Mutating a minibinder against a DUF4440 protein

The starting design is an 85-residue helical minibinder that lies across the strands of its target, a DUF4440 domain-containing protein from Gemmatimonadota. All structures here are computer models, and the effects on binding are predicted from them rather than measured.

Target sequence: MRALMMASIALTVVAGPLLGQSEALAEAGEVARDAWQRQATAVMMEQATRGIRVQLPGADPSAALSRKQGAALLTEYLSGAVEVETTVRTARVVAAGRGYVELRRRYRVAGTEEIRTETILLGYREEGDRWVLAELRITRN

Starting binder: DLALLNAAKSPGPNPEWIIYLFDRLAQSLDPDDPLAKEVRAVLAQFLALTDDDGDDEDLYRRYYRRFRRYYRRYRRLRRRRRRRR

A model of the two together, with the target as the first chain:
Amino acid sequence: MRALMMASIALTVVAGPLLGQSEALAEAGEVARDAWQRQATAVMMEQATRGIRVQLPGADPSAALSRKQGAALLTEYLSGAVEVETTVRTARVVAAGRGYVELRRRYRVAGTEEIRTETILLGYREEGDRWVLAELRITRN
Amino acid sequence: DLALLNAAKSPGPNPEWIIYLFDRLAQSLDPDDPLAKEVRAVLAQFLALTDDDGDDEDLYRRYYRRFRRYYRRYRRLRRRRRRRR
Repeated sequence: MRALMMASIALTVVAGPLLGQSEALAEAGEVARDAWQRQATAVMMEQATRGIRVQLPGADPSAALSRKQGAALLTEYLSGAVEVETTVRTARVVAAGRGYVELRRRYRVAGTEEIRTETILLGYREEGDRWVLAELRITRN
Repeated sequence: DLALLNAAKSPGPNPEWIIYLFDRLAQSLDPDDPLAKEVRAVLAQFLALTDDDGDDEDLYRRYYRRFRRYYRRYRRLRRRRRRRR
């Protein structure tokens, strides 16, 4: 009886903190989704840790970047695109303080009717009571 | 599973990328499948070894290679299921 009760209590305690982390991560993901929809690169980088790594399609991961450097890199990348729709595909807490958000981005190539879709992977770590963005990776198809 | 296929082809390992790859692979499998159990165990090992204090690219490359081996087993499993239909 004591072992069963302890196992039940331990399971409940672990589940409770993870549920709160999941809600907070979903909120961080929505902030990111909105920023990506508006091409608000400074807002995107407000979530970021100093030393964020960014990987654009077809490139190696960047060196560690300041928030300002990351915003500048993404502004250049996003030039020539008209945003159509960005949605959260998933937000998952994998372990305490470790999680990710996938965004699905649809945009039109400016001056054309061509619509493209890409996945934005946002790698998060919890620092203090906040989820901070540590890695951003963009893949096409 | 187009997203997982594209993820498996992408260059460069990072710790957040490794976590993503293993988690997405595990989610693509039957939870009771021995491969899914192995993938989750390896992900747990990786999480225990990683820390915000350092950047261990050799560790990330080693786990990316492990992911690639599991991904190939996953691909073979999917082909067998299709053939049965």

The binder's second helix supplies much of the interface through E16, W17, I19, Y20, D23, R24 and Q27. The loop before it meets target E135 and R137, while the third helix rests against target V94, A95 and R98. Target residues are always marked as such, and all others belong to the binder.

1. Is Y20->H predicted to be beneficial, detrimental or neutral? Result: Detrimental. In the second helix, Y20 lies against target Y100, E102 and L121 and hydrogen-bonds to that glutamate. Histidine keeps the hydrogen bond but no longer packs against target E102, suggesting that the smaller ring fills this site less well. Tyrosine stays.

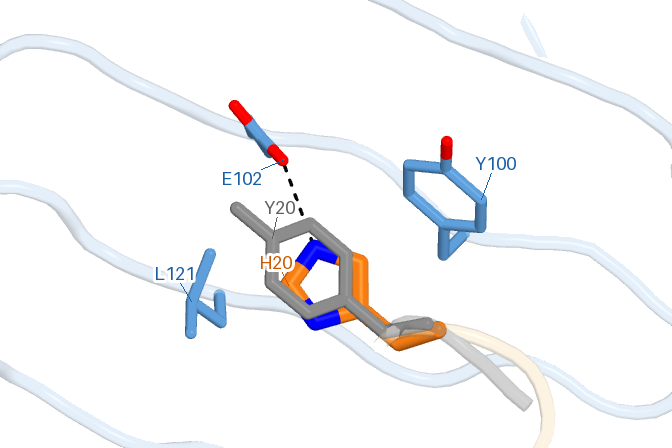
Y20->H beside target Y100, E102 and L121, with the old side chain gray, the new one orange and target residues blue. These views use one predicted model apiece and draw its polar contacts as dashes; a bond that most other predictions lack is treated as absent in the text.

2. Does R24->Y make the binder stick better? Result: No, predicted binding is worse. R24, a turn further along the helix, rests on target Y100 and forms a salt bridge with target E102. Tyrosine only grazes them, and its neutral ring apparently cannot make up for the lost charge pair. The starting design remains the running best.

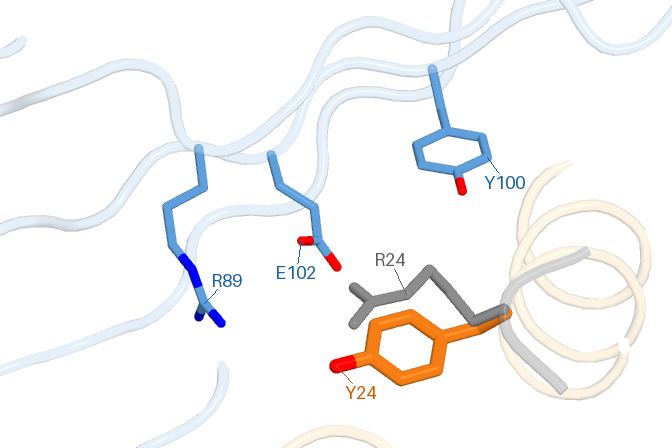
R24->Y with target R89, Y100 and E102.

3. Does the N14->G variant retain less affinity than the running best? Result: No, it is predicted to hold more. The loop residue N14 packs against and hydrogen-bonds to target E135, whereas glycine hardly reaches it. Losing contacts does not explain a gain, though glycine may let the loop bend with less strain. This variant becomes the running best.

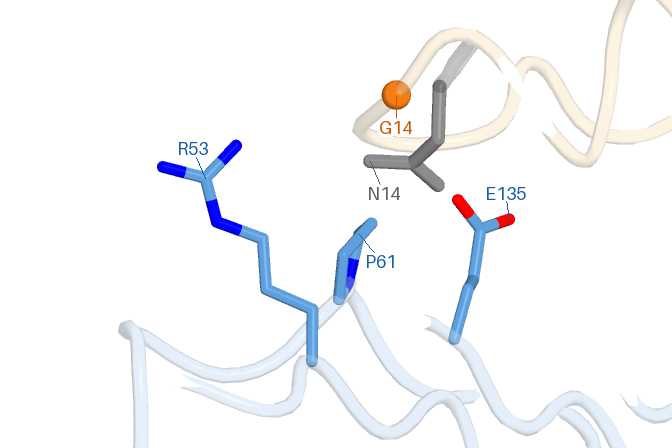
N14->G with target R53, P61 and E135.

4. Is binding preserved, improved or reduced following A3->R? Result: Preserved, by prediction. A3 in the first helix only brushes target E102, and arginine finds no lasting partner. The binder shifts, N6 loses a hydrogen bond to the backbone of target R140, and R24 comes near the similarly charged target R89. These changes have little net effect, and the mutation is not kept.

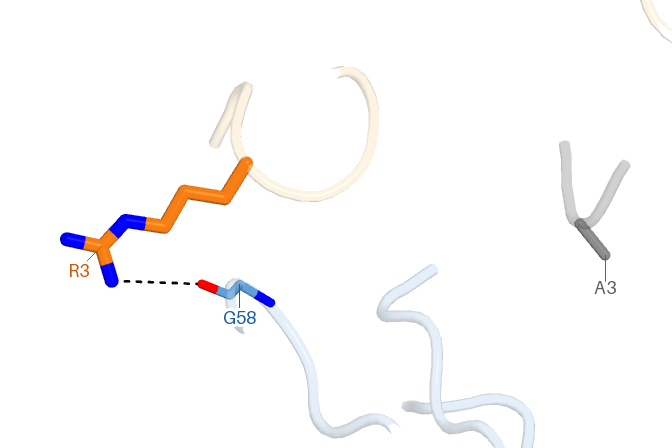
A3->R with target G58, the old binder laid onto the new pose.

5. How does Y20->I alter the interaction with the target? Result: The modelled interaction is diminished. Isoleucine still meets target Y100 and L121 but loses both the packing and the hydrogen bond with target E102. A new contact between I19 and target R98 does not compensate. Together with the histidine variant, this suggests that the site favors tyrosine's reach as well as its polar tip, and Y20 stays.

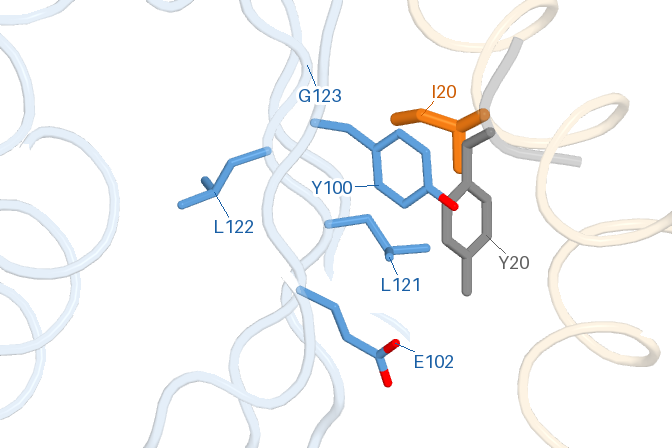
Y20->I with target Y100, E102 and L121.

6. Does the W17->T variant bind more tightly or more loosely than the running best? Result: More tightly, as computed. In the running best, W17 of the second helix leans on target L121 and R137. Threonine gives up the leucine contact, keeps the arginine contact and hydrogen-bonds to target E135 through both backbone and side chain. A small hydroxyl-bearing residue probably suits this charged patch better than a bulky ring. T17 is carried forward with G14.

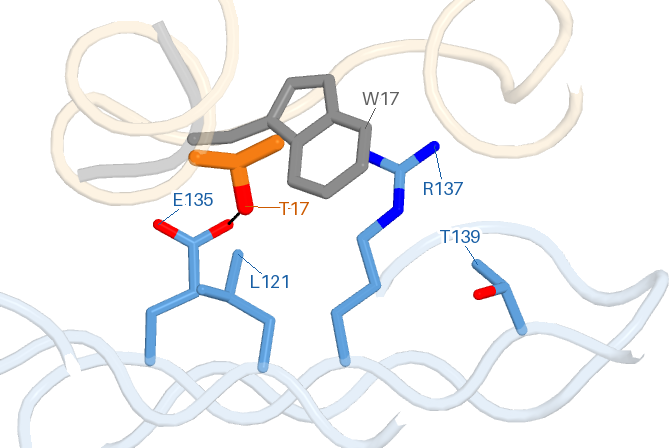
W17->T with target L121, E135, R137 and T139.

7. Which label fits A7->M: beneficial, detrimental or neutral? Result: Neutral, in the prediction. A7 in the first helix makes a backbone hydrogen bond to target R137, while methionine has no consistent contact with the target. That bond seems dispensable here, and the longer side chain brings no evident benefit, so alanine remains.

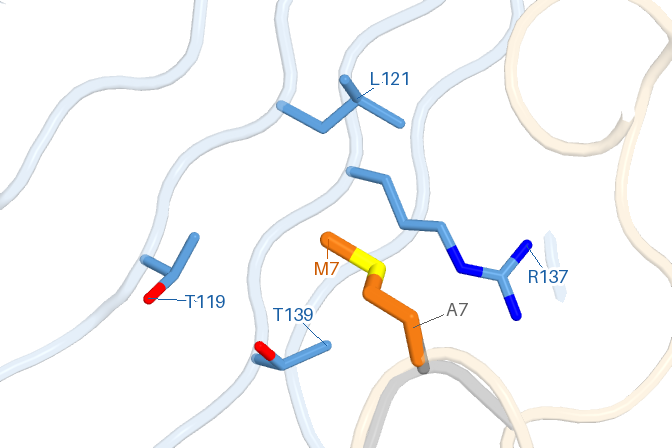
A7->M with target T119, L121, R137 and T139.

8. Does E57->D help the binder hold on to the target? Result: No, predicted binding stays roughly where it was. E57 in the fourth helix forms a salt bridge with target R53, and aspartate does the same. The shorter acid appears to reach well enough, but the running best keeps glutamate.

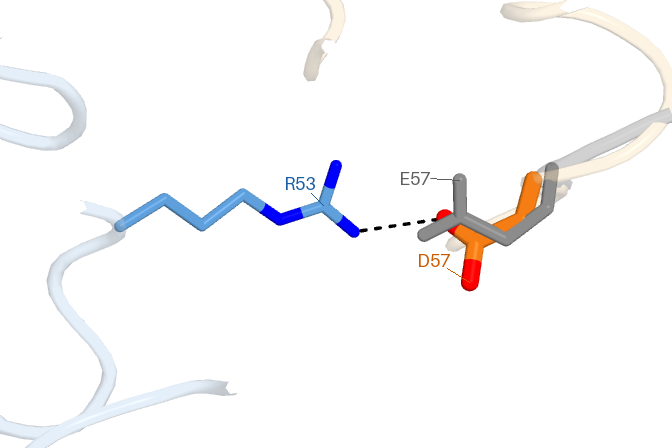
E57->D with target R53.

9. Does the Y60->E variant have less affinity than the running best? Result: Yes, its expected affinity is lower. Y60, also in the fourth helix, makes only glancing contact with target R53. Glutamate forms a salbridge-type charge pair with that arginine, but E57 loses its own. The new acid seems to replace an interaction instead of adding one, although that swap alone does not explain the decline. Y60 is retained.

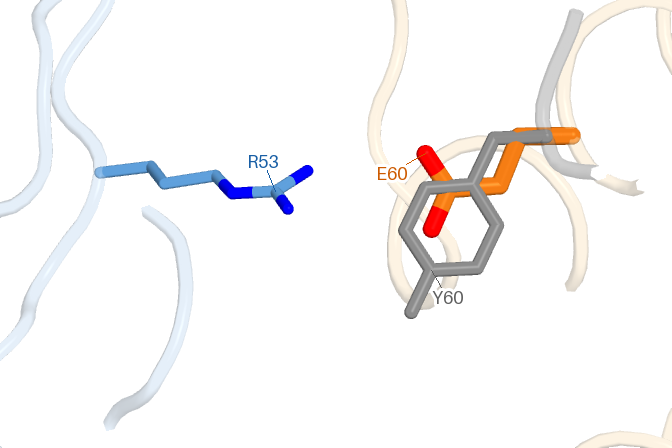
Y60->E with target R53.

10. Does E16->H preserve, improve or reduce binding? Result: Predicted binding is reduced. Near the start of the second helix, E16 forms a salt bridge with target R125 and packs against target G123, A134 and E135, despite sharing the last one's charge. Histidine removes that repulsion and adds hydrogen bonds to target E135 and the backbone of target Y124, while D52 gains contact with target R125. However, the salt bridge and the contact with target A134 disappear, as do the links from G14 to target E135 and from E57 to target R53. The losses apparently outweigh the gains, and E16 stays.

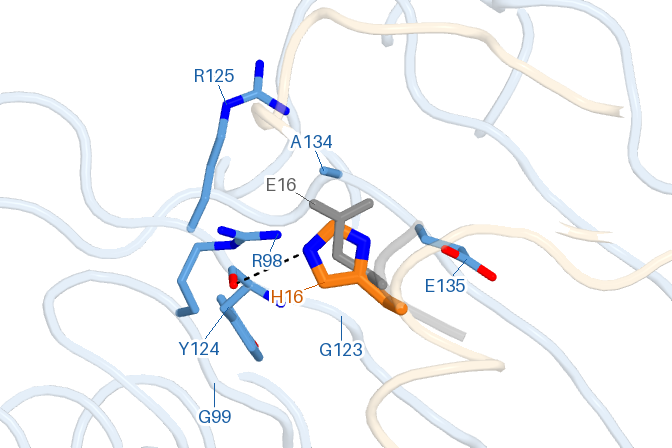
E16->H with target G123, Y124, R125, A134 and E135.

11. What does E16->K do to the interaction? Result: The computed interaction is greatly diminished. Lysine keeps the packing against target G123 and E135 and the backbone hydrogen bond to the latter. It loses target A134 and the salt bridge to target R125, and the binder shifts position. A positive charge is probably unwelcome near that arginine, and the mutation is dropped.

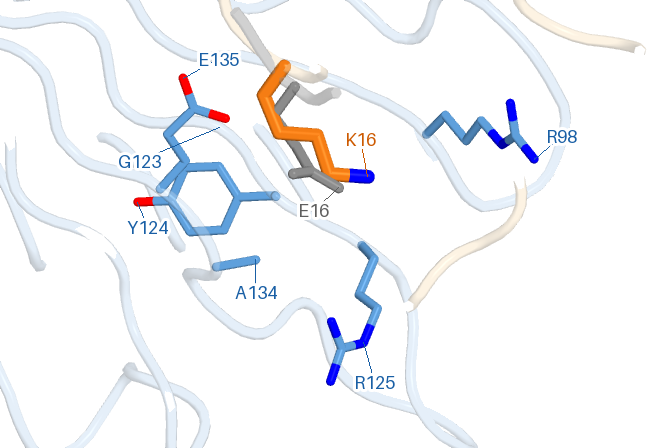
E16->K with target R98, G123, R125, A134 and E135.

12. Is binding tighter or looser with P13->K than in the running best? Result: Looser, by prediction. The loop residue P13 lightly touches target R53 and E135, whereas lysine settles against target P61. These contacts offer no clear reason for the decline, though proline's rigidity may help shape the loop. Proline is kept.

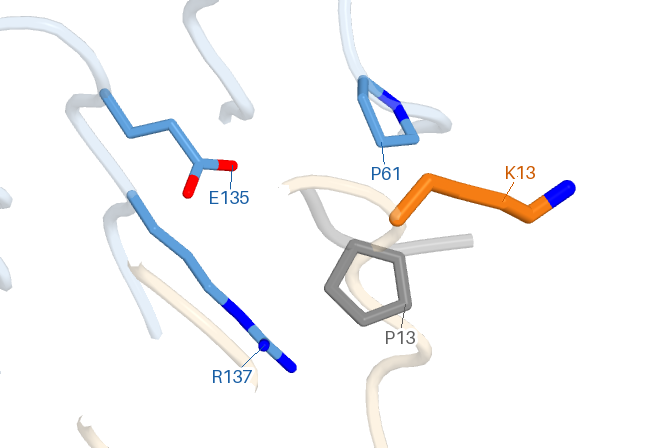
P13->K with target P61, E135 and R137.

13. Is the expected effect of P15->N beneficial, detrimental or neutral? Result: Beneficial. At the start of the second helix, P15 only skims target R53, R98 and E135. Asparagine, which has the backbone NH that proline lacks, makes a backbone hydrogen bond to target E135. P13 now packs against target E135 and R137, and E16 gains a salt bridge with target R98. This closer fit seems to outweigh E16 losing target A134 and E57 losing its salt bridge to target R53. N15 joins G14 and T17 in the running best.

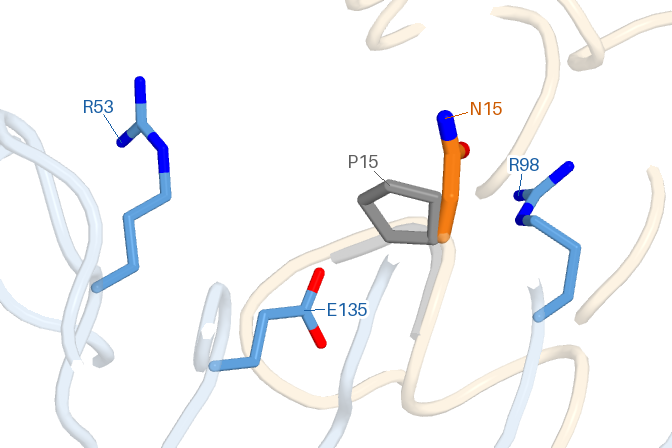
P15->N with target R53, R98 and E135.

14. Does P13->D improve the binder's grip? Result: No, predicted binding is far worse. P13 now sits against target P61, E135 and R137. Aspartate keeps the first contact and pairs with target R53, but brings a negative charge close to target E135. G14 and N15 lose their backbone hydrogen bonds to that glutamate, and S10 loses a hydrogen bond to target R137. New bonds from N6 to target N141 and from P11 to target Q55 do not compensate. Repulsion probably adds to the cost of removing proline, and P13 stays.

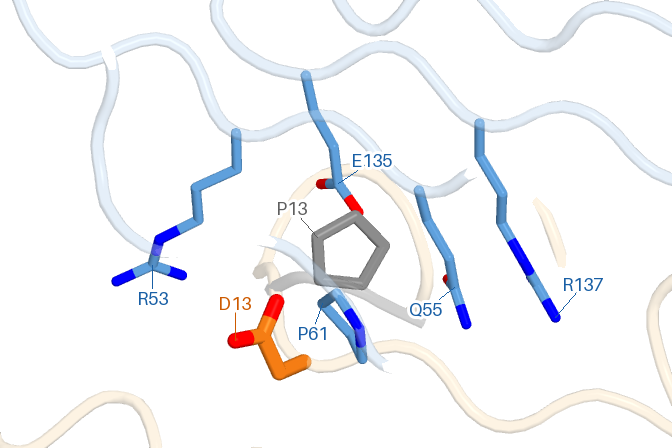
P13->D with target R53, Q55, P61, E135 and R137.

15. Does the L47->M variant retain less affinity than the running best? Result: No, its modelled affinity is about the same. L47 in the third helix rests on target A95 and R98. Methionine also reaches target V94 and makes a backbone hydrogen bond to target R98, but the backbone bonds from G14 to target E135 and from T50 to target R98 are lost. The changes appear to cancel, and leucine remains.

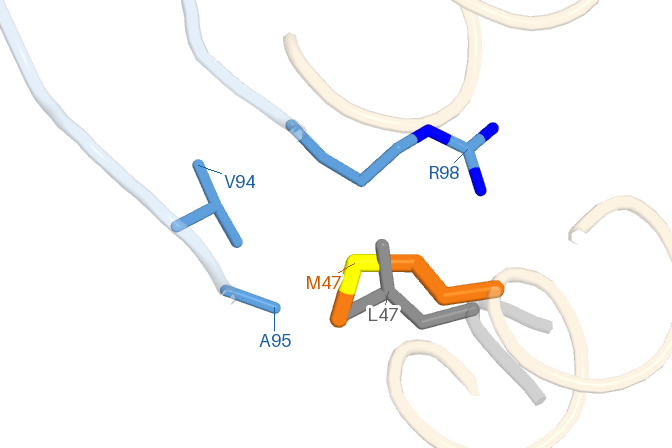
L47->M with target V94, A95 and R98.

16. Is binding preserved, improved or reduced after E16->P? Result: Sharply reduced, in the prediction. Proline still touches target G123 and E135, but loses the salt bridges to target R98 and R125 and the backbone hydrogen bond to target E135. N15 trades its backbone bond to that glutamate for a hydrogen bond to target R98, and P13 stops packing against target E135 and R137. Lacking both a charge and a backbone NH probably makes proline doubly unsuitable, and it is not kept.

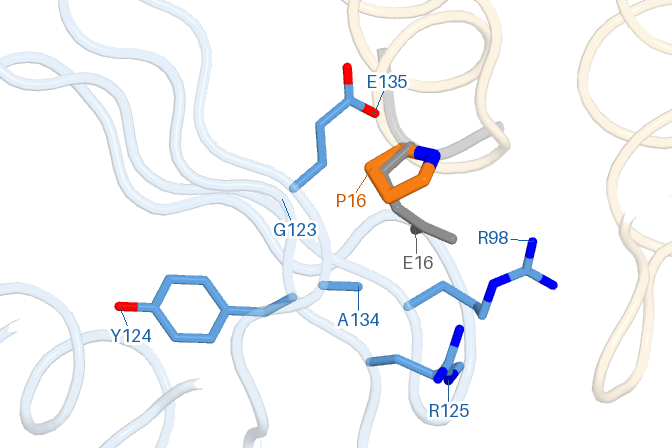
E16->P with target R98, G123, R125 and E135.

The best design overall is N14->G + P15->N + W17->T. It is predicted to bind far better than the starting design, and its interface is modelled with confidence.

Final binder: DLALLNAAKSPGPGNETIIYLFDRLAQSLDPDDPLAKEVRAVLAQFLALTDDDGDDEDLYRRYYRRFRRYYRRYRRLRRRRRRRR

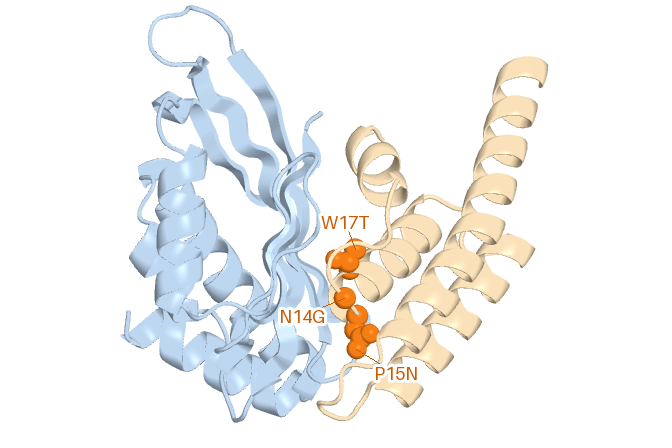
The whole final complex, with the target pale blue, the binder pale orange and the side chains that differ from the start as orange spheres.

The predictions favor a binder whose backbone at positions 14 to 17 hydrogen-bonds to target E135. The preferred residues in and beside that stretch are proline at 13, glycine at 14, asparagine rather than proline at 15, glutamate at 16 to pair with target R98 and R125, and a small, polar threonine at 17. Further along, they favor tyrosine at 20 and a positively charged arginine at 24, both engaging target E102.

Hydrophobic I19, L43 and L47 cover the patch around target V94 and A95, and D23 pairs with target R92. Of these, only position 47 is tested, and methionine serves about as well there. The mutations tried at 3, 7 and 57 also make little difference. The predictions argue against replacing the acid at 16, especially with lysine or proline, putting a charged residue at 13, shrinking Y20, losing the salt bridge at 24, or adding an acid at 60 that may compete with E57.